Engineer: The target is a helix-turn-helix protein from Methylobacterium, possibly just one domain of it. What site does the binder cover?

Analyst: A mostly helical surface with a hydrophobic stretch, a loop at one end and charged residues around the rim. Structures and binding effects here all come from predictions, not laboratory measurements.

Engineer: The target sequence is MGKSGRSNGRIAPSDGRTLGERVASYLRAKHPEKTAPYVASEIGVSAETVRKWLEQGSVPNGAAMLALIRRYRMSFVDVVLGEDADEWIAELARQEEQERLEAEAAAIRQKLAFVMGGGSR

The starting design, a 63-residue minibinder, is KKSDDDDEIARAKKRFDELFREILRIARRHSDNIKDPKEVAALLKFIIGLLGALVRKYRKRKR

Folding the sequences together gives this model.
């Protein structure tokens, strides 16, 4: 009787994670470097508060959670709800990301047009 | 079909964004005392329920 069956009974896939762990997972994926200071600056909380979320899996309080939703919008909601997220949430998250990428592309095209048509002689 | 449907979708999206921000502003006033993880999860689900209703109106106009 082996005892090394720990690989599948200890943590369910996304179902086994708490709300706090899902928040932490999202924030680490969004900001792989200097996660706590970046998030703190983005939503107006202390970096120590964010570190508690990241390191201890603490659930942000209501005000912090709303600030996260305001800043990160539907992609945050989609990830944090996980299996409870309805498809309309994922669709909105994809639409918001599409809009963001299109805005970035437009900005790059505008910068390129400015450089190529600009006053540099 | 006409480009009028696209214009209506754009207006509905703008109204959705306005209501989204207003819902978060109102919820913000009531969230300062919410620290219990179960209450935070309930707040999230309540907000998402309201947003879902808006999205369903949105989708009815995409034809």
């Amino acid at each position: 009787m082996g005892k090394s069956g720990r690989s599948n009974g200890r943590i369910a896939p996304s179902d086994g994670r708490t709300l706090g762990e899902r928040v932490a997972s999202y924030l680490r994926a969004k900001h792989p470097e200097k996660t706590a200071p970046y998030v703190a600056s983005e939503i107006g909380v202390s970096a120590e508060t964010v570190r508690k979320w990241l390191e201890q899996g603490s659930v942000p309080n209501g005000a912090a959670m709303l600030a996260l939703i305001r800043r990160y919008r539907m992609s945050f909601v989609d990830v944090v709800l996980g299996e409870d997220a309805d498809e309309w949430i994922a669709e909105l998250a994809r639409q918001e990301e599409q809009e963001r990428l299109e805005a970035e592309a437009a900005a790059i095209r505008q910068k390129l047009a400015f450089v190529m048509g600009g006053g540099s002689r | 079909k006409k480009s009028d449907d696209d214009d209506e979708i754009a207006r509905a999206k703008k109204r959705f964004d306005e209501l989204f921000r207003e819902i978060l502003r109102i919820a913000r006033r009531h969230s300062d005392n919410i620290k219990d993880p179960k209450e935070v999860a309930a707040l999230l689900k309540f907000i998402i329920g309201l947003l879902g209703a808006l999205v369903r109106k949105y989708r009815k106009r995409k034809r």

What happens with Phe20 to Arg in the binder?

Analyst: The modelled interaction gets weaker. Phe20, in helix 1, rests against the target's Ile69 and Arg73, while the mutant has no reliable placement. Arginine probably suits neither a hydrophobic neighbour nor another positive charge.

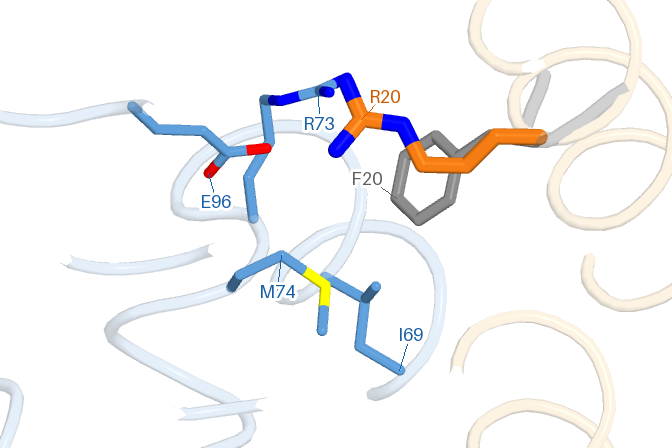
Phe20 to Arg near the target's Ile69 and Arg73, with the old side chain gray, the new orange and target residues blue. Each close-up shows one of several predicted models, with close polar atoms joined by dashes; a bond that most other predictions lack is treated as absent in the text.

Engineer: And Phe46 to Ser?

Analyst: Predicted binding is essentially unchanged. Neither residue makes a lasting target contact from this helix 2 position, so the starting sequence remains the working design.

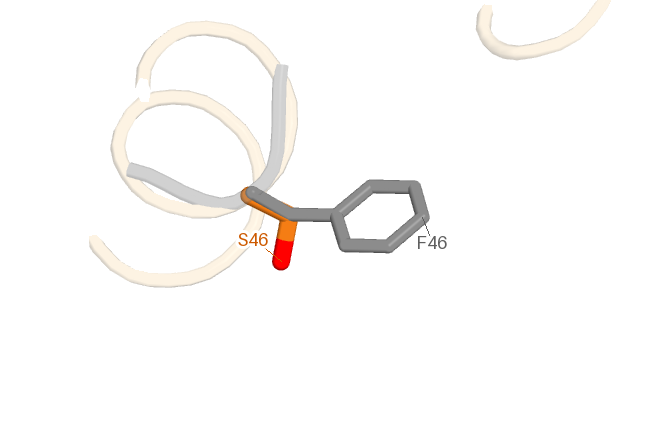
Phe46 to Ser, with no target residue near enough to draw.

Engineer: What about Arg28 to Leu with Pro37 to Gln?

Analyst: This mutant is predicted to bind more weakly. Arg28 lies against the target's Ala63, and Pro37, early in helix 2, against its Val59. Afterwards the docking is uncertain, and either swap could be responsible.

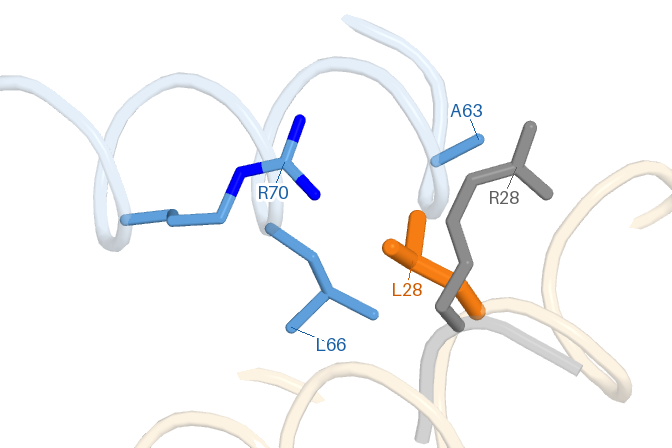
Arg28 to Leu near the target's Ala63, Leu66 and Arg70.

Engineer: Leu24 to Met together with Val40 to Ala?

Analyst: The pair weakens the modelled interaction, leaving no trustworthy arrangement. Leu24 meets the target's Ile69 and Arg70; Val40 meets its Val59, Asn61 and Met65. Flexible methionine may fit less snugly, or alanine may leave a gap.

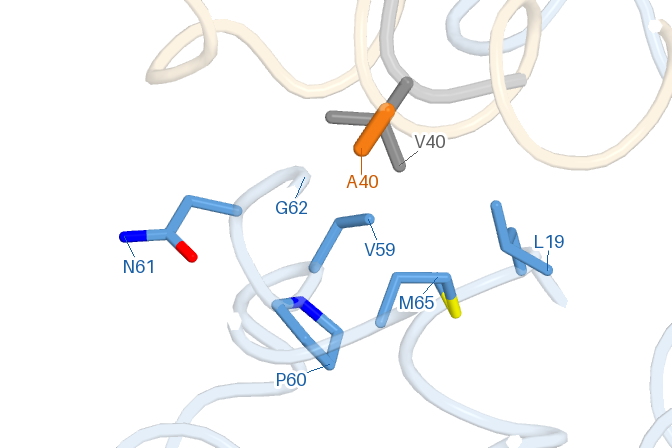
Val40 to Ala near the target's Val59, Asn61 and Met65.

Engineer: How do Ser31 to Ala and Lys35 to Asn fare?

Analyst: The modelled interaction gets stronger, and both enter the working design. In the binder's loop, Ser31 touches the target's Gly62 and hydrogen-bonds to its Ala63 backbone. Alanine keeps Gly62 and trades that bond for nonpolar contact with Leu66. Position 35 only grazes the target's Asn61 either way, so alanine is the likelier contributor, though neither swap appears alone.

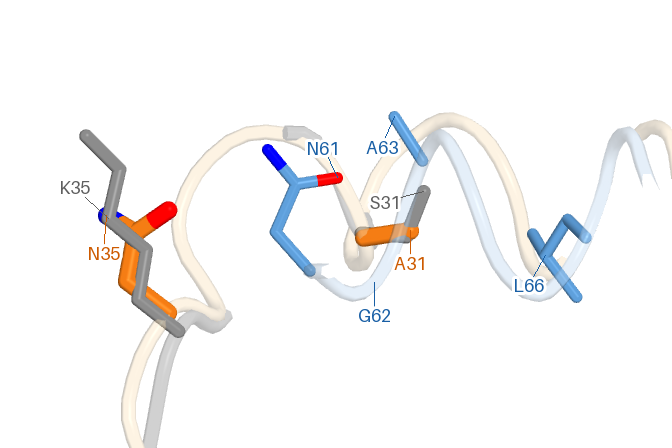
Ser31 to Ala and Lys35 to Asn near the target's Asn61, Gly62, Ala63 and Leu66.

Engineer: Asp17 to Gln?

Analyst: Binding is predicted to be weaker. Asp17, in helix 1, forms a salt bridge with the target's Arg73, which neutral glutamine hardly reaches, suggesting the charge matters. The binder's Leu43 also loses contact with the target's Leu66.

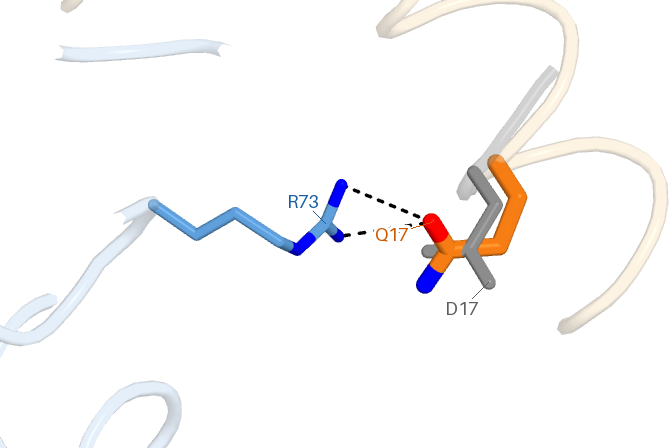
Asp17 to Gln beside the target's Arg73.

Engineer: Suppose Leu24 goes to Phe and Ala41 to Arg.

Analyst: The modelled interaction weakens, and the binder's position becomes unclear. A rigid ring may crowd the target's Ile69 and Arg70, where leucine fits. Alternatively, a long, charged arginine may sit badly where Ala41 just brushes the target's Leu19.

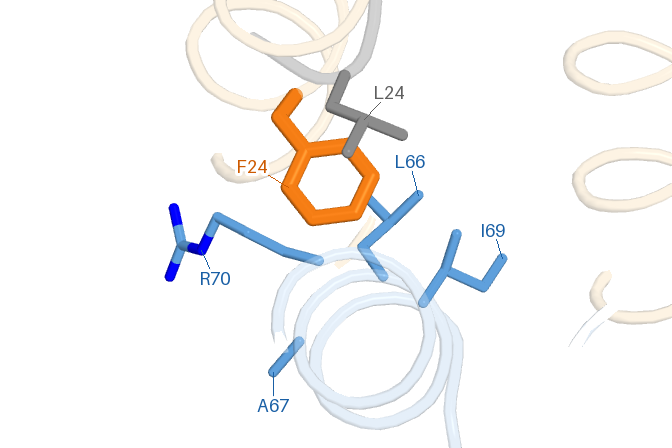
Leu24 to Phe near the target's Leu66, Ile69 and Arg70.

Engineer: What does Ala31 to Val do?

Analyst: It is predicted to make the design bind more weakly. Valine keeps alanine's contacts with the target's Gly62 and Leu66 and adds Ala63, so lost contacts don't explain it. A branched side chain may strain this close approach.

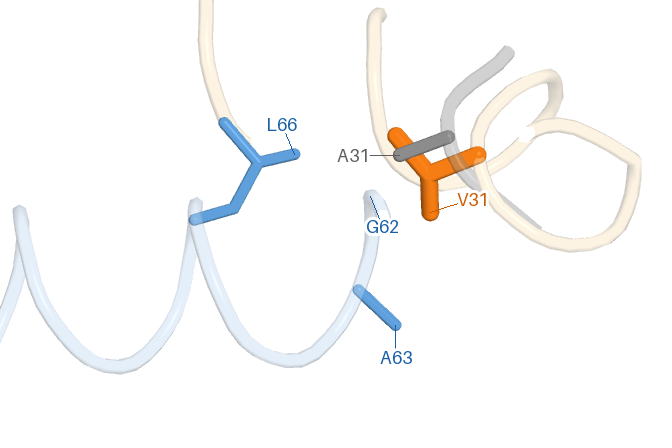
Ala31 to Val near the target's Gly62, Ala63 and Leu66.

Engineer: Phe16 to Lys, plus Val40 to Ile?

Analyst: Weaker binding is predicted, without a dependable docked structure. Lysine puts a charge where Phe16 covers the target's hydrophobic Leu92, while isoleucine adds bulk by its Val59, Asn61 and Met65. Their effects can't be separated.

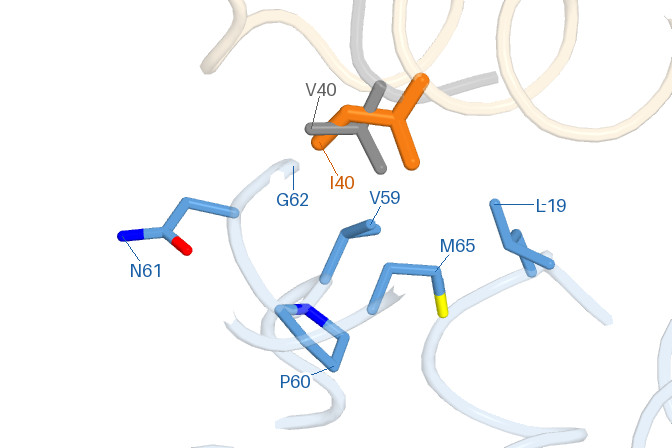
Val40 to Ile near the target's Val59, Asn61 and Met65.

Engineer: How about histidine in place of both Lys13 and Ala31?

Analyst: The modelled interaction is weaker. Lys13's salt bridge to the target's Glu99 dwindles to a faint touch, consistent with histidine being shorter and mostly neutral. His31 merely skims the target's Gly62 and Ala63, losing Leu66. Both changes could contribute.

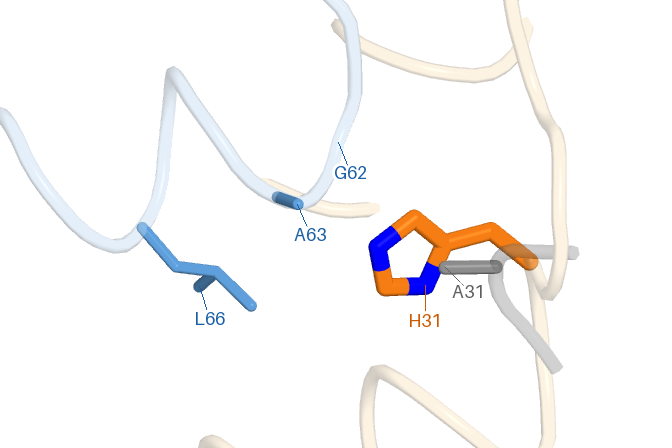
Ala31 to His near the target's Gly62, Ala63 and Leu66.

Engineer: Leu43 to Asn with Ile48 to Met?

Analyst: This mutant is predicted to bind far more weakly, and finds no convincing placement. In helix 2, Leu43 contacts the target's Gly62 and Leu66, and Ile48 its Val77, Leu81 and Trp88. Methionine stays hydrophobic, so polar asparagine is the likelier suspect.

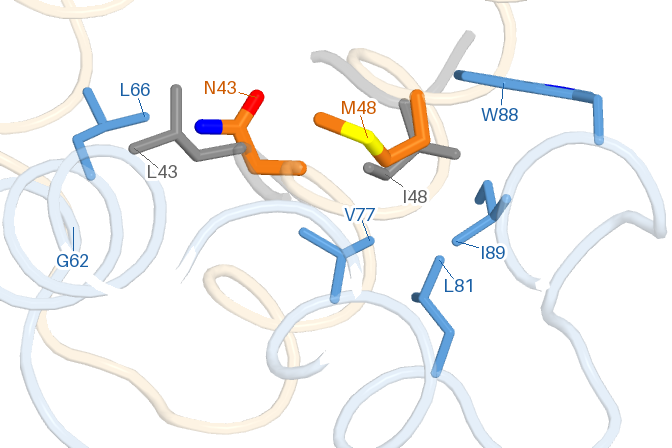
Leu43 to Asn and Ile48 to Met near the target's Gly62, Leu66, Val77, Leu81 and Trp88.

Engineer: And Leu43 to Ile with Leu51 to Ala?

Analyst: The modelled interaction gets much weaker, and the docking is unresolved. Isoleucine branches nearer the backbone, perhaps spoiling the fit against the target's Gly62 and Leu66. Alanine, meanwhile, removes most of the side chain touching its Trp88.

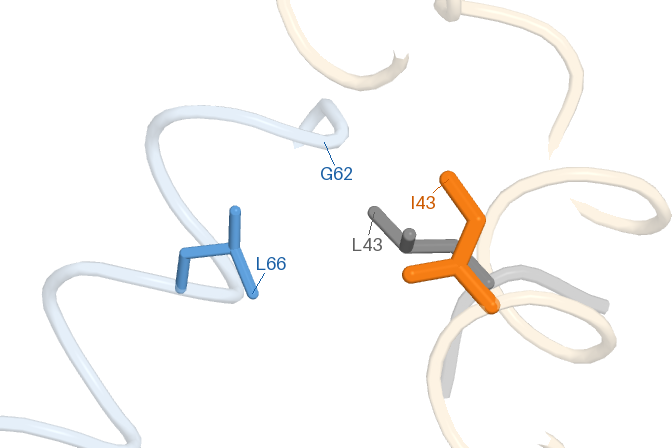
Leu43 to Ile near the target's Gly62 and Leu66.

Engineer: Ile47 to Arg alongside Leu51 to Phe?

Analyst: Far weaker binding is predicted, with no clear bound arrangement. Arginine brings charge to Ile47's hydrophobic contact with the target's Leu66, and phenylalanine may crowd its Trp88. Either could explain the drop.

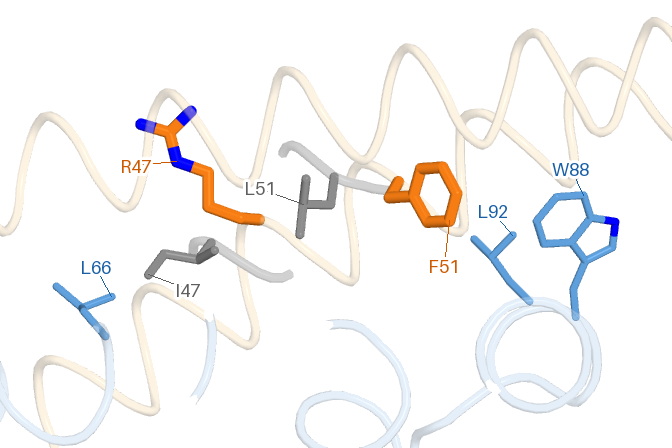
Ile47 to Arg and Leu51 to Phe near the target's Leu66, Trp88 and Leu92.

Engineer: What about Leu43 to Thr alone?

Analyst: That is enough to make the modelled interaction much weaker and the placement unreliable. Shorter, more polar threonine probably cannot cover the target's Gly62 and Leu66. Leucine's length and shape seem important, which also fits the asparagine and isoleucine mutants.

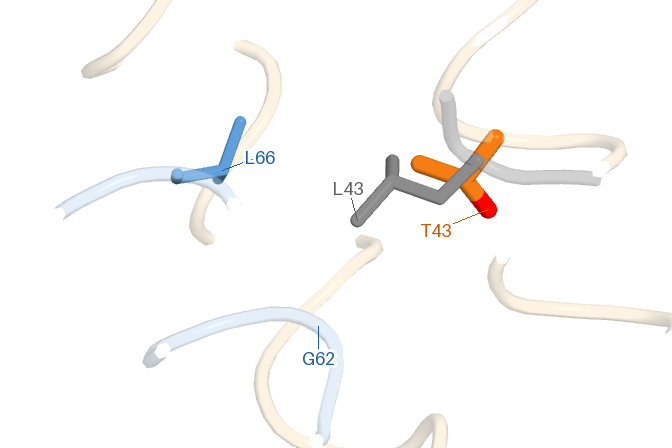
Leu43 to Thr near the target's Gly62 and Leu66.

Engineer: Leu44 to Asp?

Analyst: The design is predicted to bind far more weakly, and no credible complex emerges. Leu44 nestles against the target's Ile69, where burying a carboxylate would likely cost its hydration without supplying a partner charge.

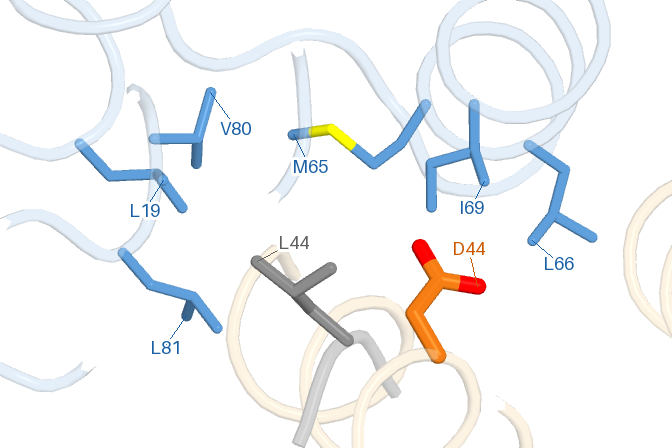
Leu44 to Asp near the target's Met65, Ile69 and Leu81.

Engineer: Arg25 to Asp with Ile48 to Met?

Analyst: This mutant is predicted to bind more tightly and becomes the working design. Arg25, in helix 1, has no consistent partner, whereas aspartate forms a salt bridge with the target's Arg70. Flexible Met48 keeps the target's Val77 and Trp88, exchanging Leu81 for Ile69 and Ile89. The binder's Phe20 also reaches the target's Met74, and Ala31 gains packing and a backbone hydrogen bond with its Ala63. Neither swap can take sole credit, but methionine is evidently tolerated here.

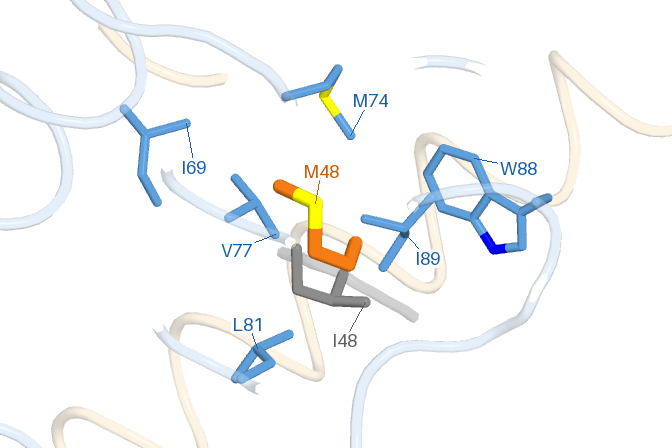
Ile48 to Met near the target's Ile69, Val77, Trp88 and Ile89.

Engineer: What if Ala31 goes to Val and Ala41 to Gly?

Analyst: The modelled interaction weakens sharply. Val31 touches the target's Leu66 but loses Gly62 and Ala63, including the backbone bond. Gly41, like alanine, only brushes the target's Leu19, though it may loosen helix 2. The binder's Arg28 leaves the target's Ala63 and nears its like-charged Arg70, and Phe20 loses the target's Met74. Valine's earlier result suggests it contributes.

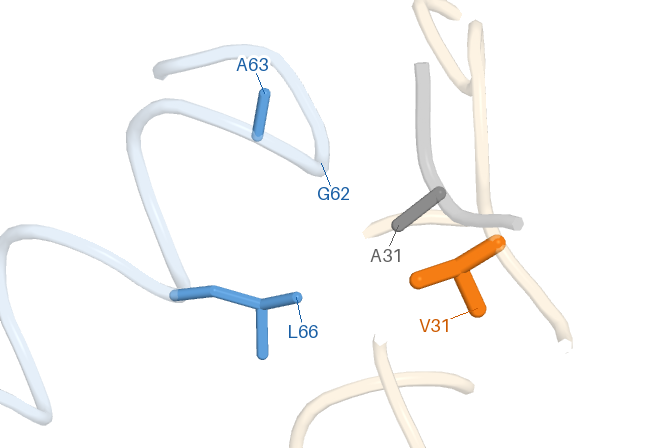
Ala31 to Val near the target's Gly62, Ala63 and Leu66.

Engineer: Phe16 to Val and Asp36 to Val?

Analyst: Predicted binding is much weaker, with the docking in doubt. Valine may be too short to replace Phe16's ring against the target's Leu92. Asp36 has no regular target contact, but swapping it could disturb the binder's loop.

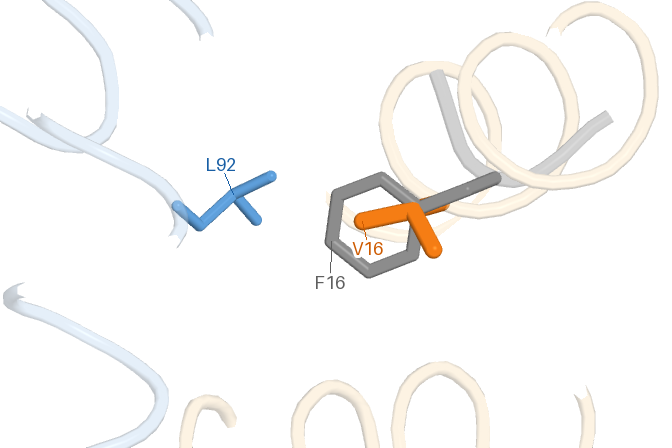
Phe16 to Val beside the target's Leu92.

Engineer: And Gly52 to Glu?

Analyst: The modelled interaction gets far stronger, so this swap is kept. Gly52 scarcely touches the target's Trp88, while glutamate lies against the ring despite the like-charged Asp86 nearby. The binder's Arg59 gains a salt bridge with the target's Glu99, though Phe20 loses the target's Met74. Added packing and a steadier helix 2 are plausible reasons, since glutamate favors helices more than glycine does.

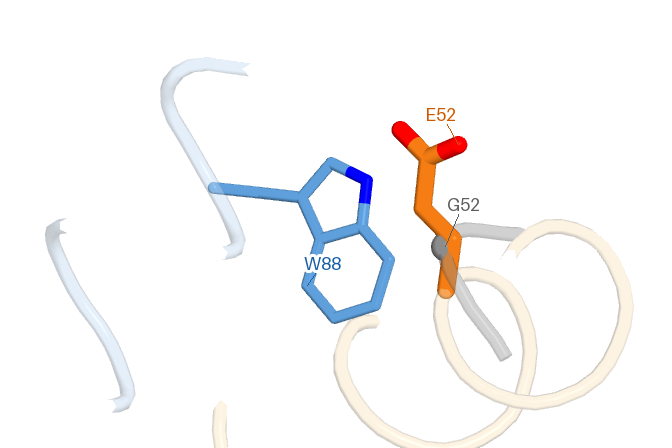
Gly52 to Glu beside the target's Trp88.

Engineer: Which design is best overall?

Analyst: The one carrying Arg25 to Asp, Ser31 to Ala, Lys35 to Asn, Ile48 to Met and Gly52 to Glu. It is predicted to bind far more tightly than the start, with a confidently modelled interface.

Its sequence is KKSDDDDEIARAKKRFDELFREILDIARRHADNINDPKEVAALLKFIMGLLEALVRKYRKRKR

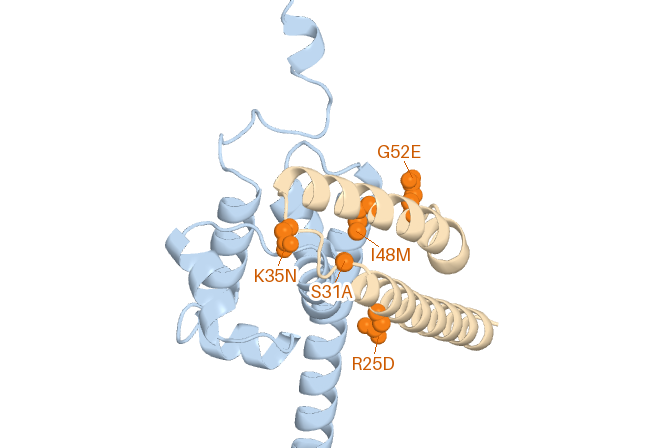
The whole final complex, target pale blue and binder pale orange, with side chains that differ from the start as orange spheres.

Engineer: So what does this target want from a binder?

Analyst: The predictions favor a hydrophobic core, with binder Leu43 on the target's Gly62 and Leu66, Leu44 by its Met65 and Ile69, and Phe20 by its Arg73. Paired swaps also point, less firmly, to keeping Phe16, Leu24, Val40, Ile47 and Leu51. The target's Trp88 suits Met48 and Glu52 beside it, and its Gly62 and Ala63 suit a small residue at binder position 31.

At the rim, they favor opposite charges: binder Asp17 and Asp25 facing the target's Arg73 and Arg70, and Arg59 facing its Glu99. They disfavor charged or polar residues in the core, bulk at position 31, a neutral residue at 17 and glycine at 52.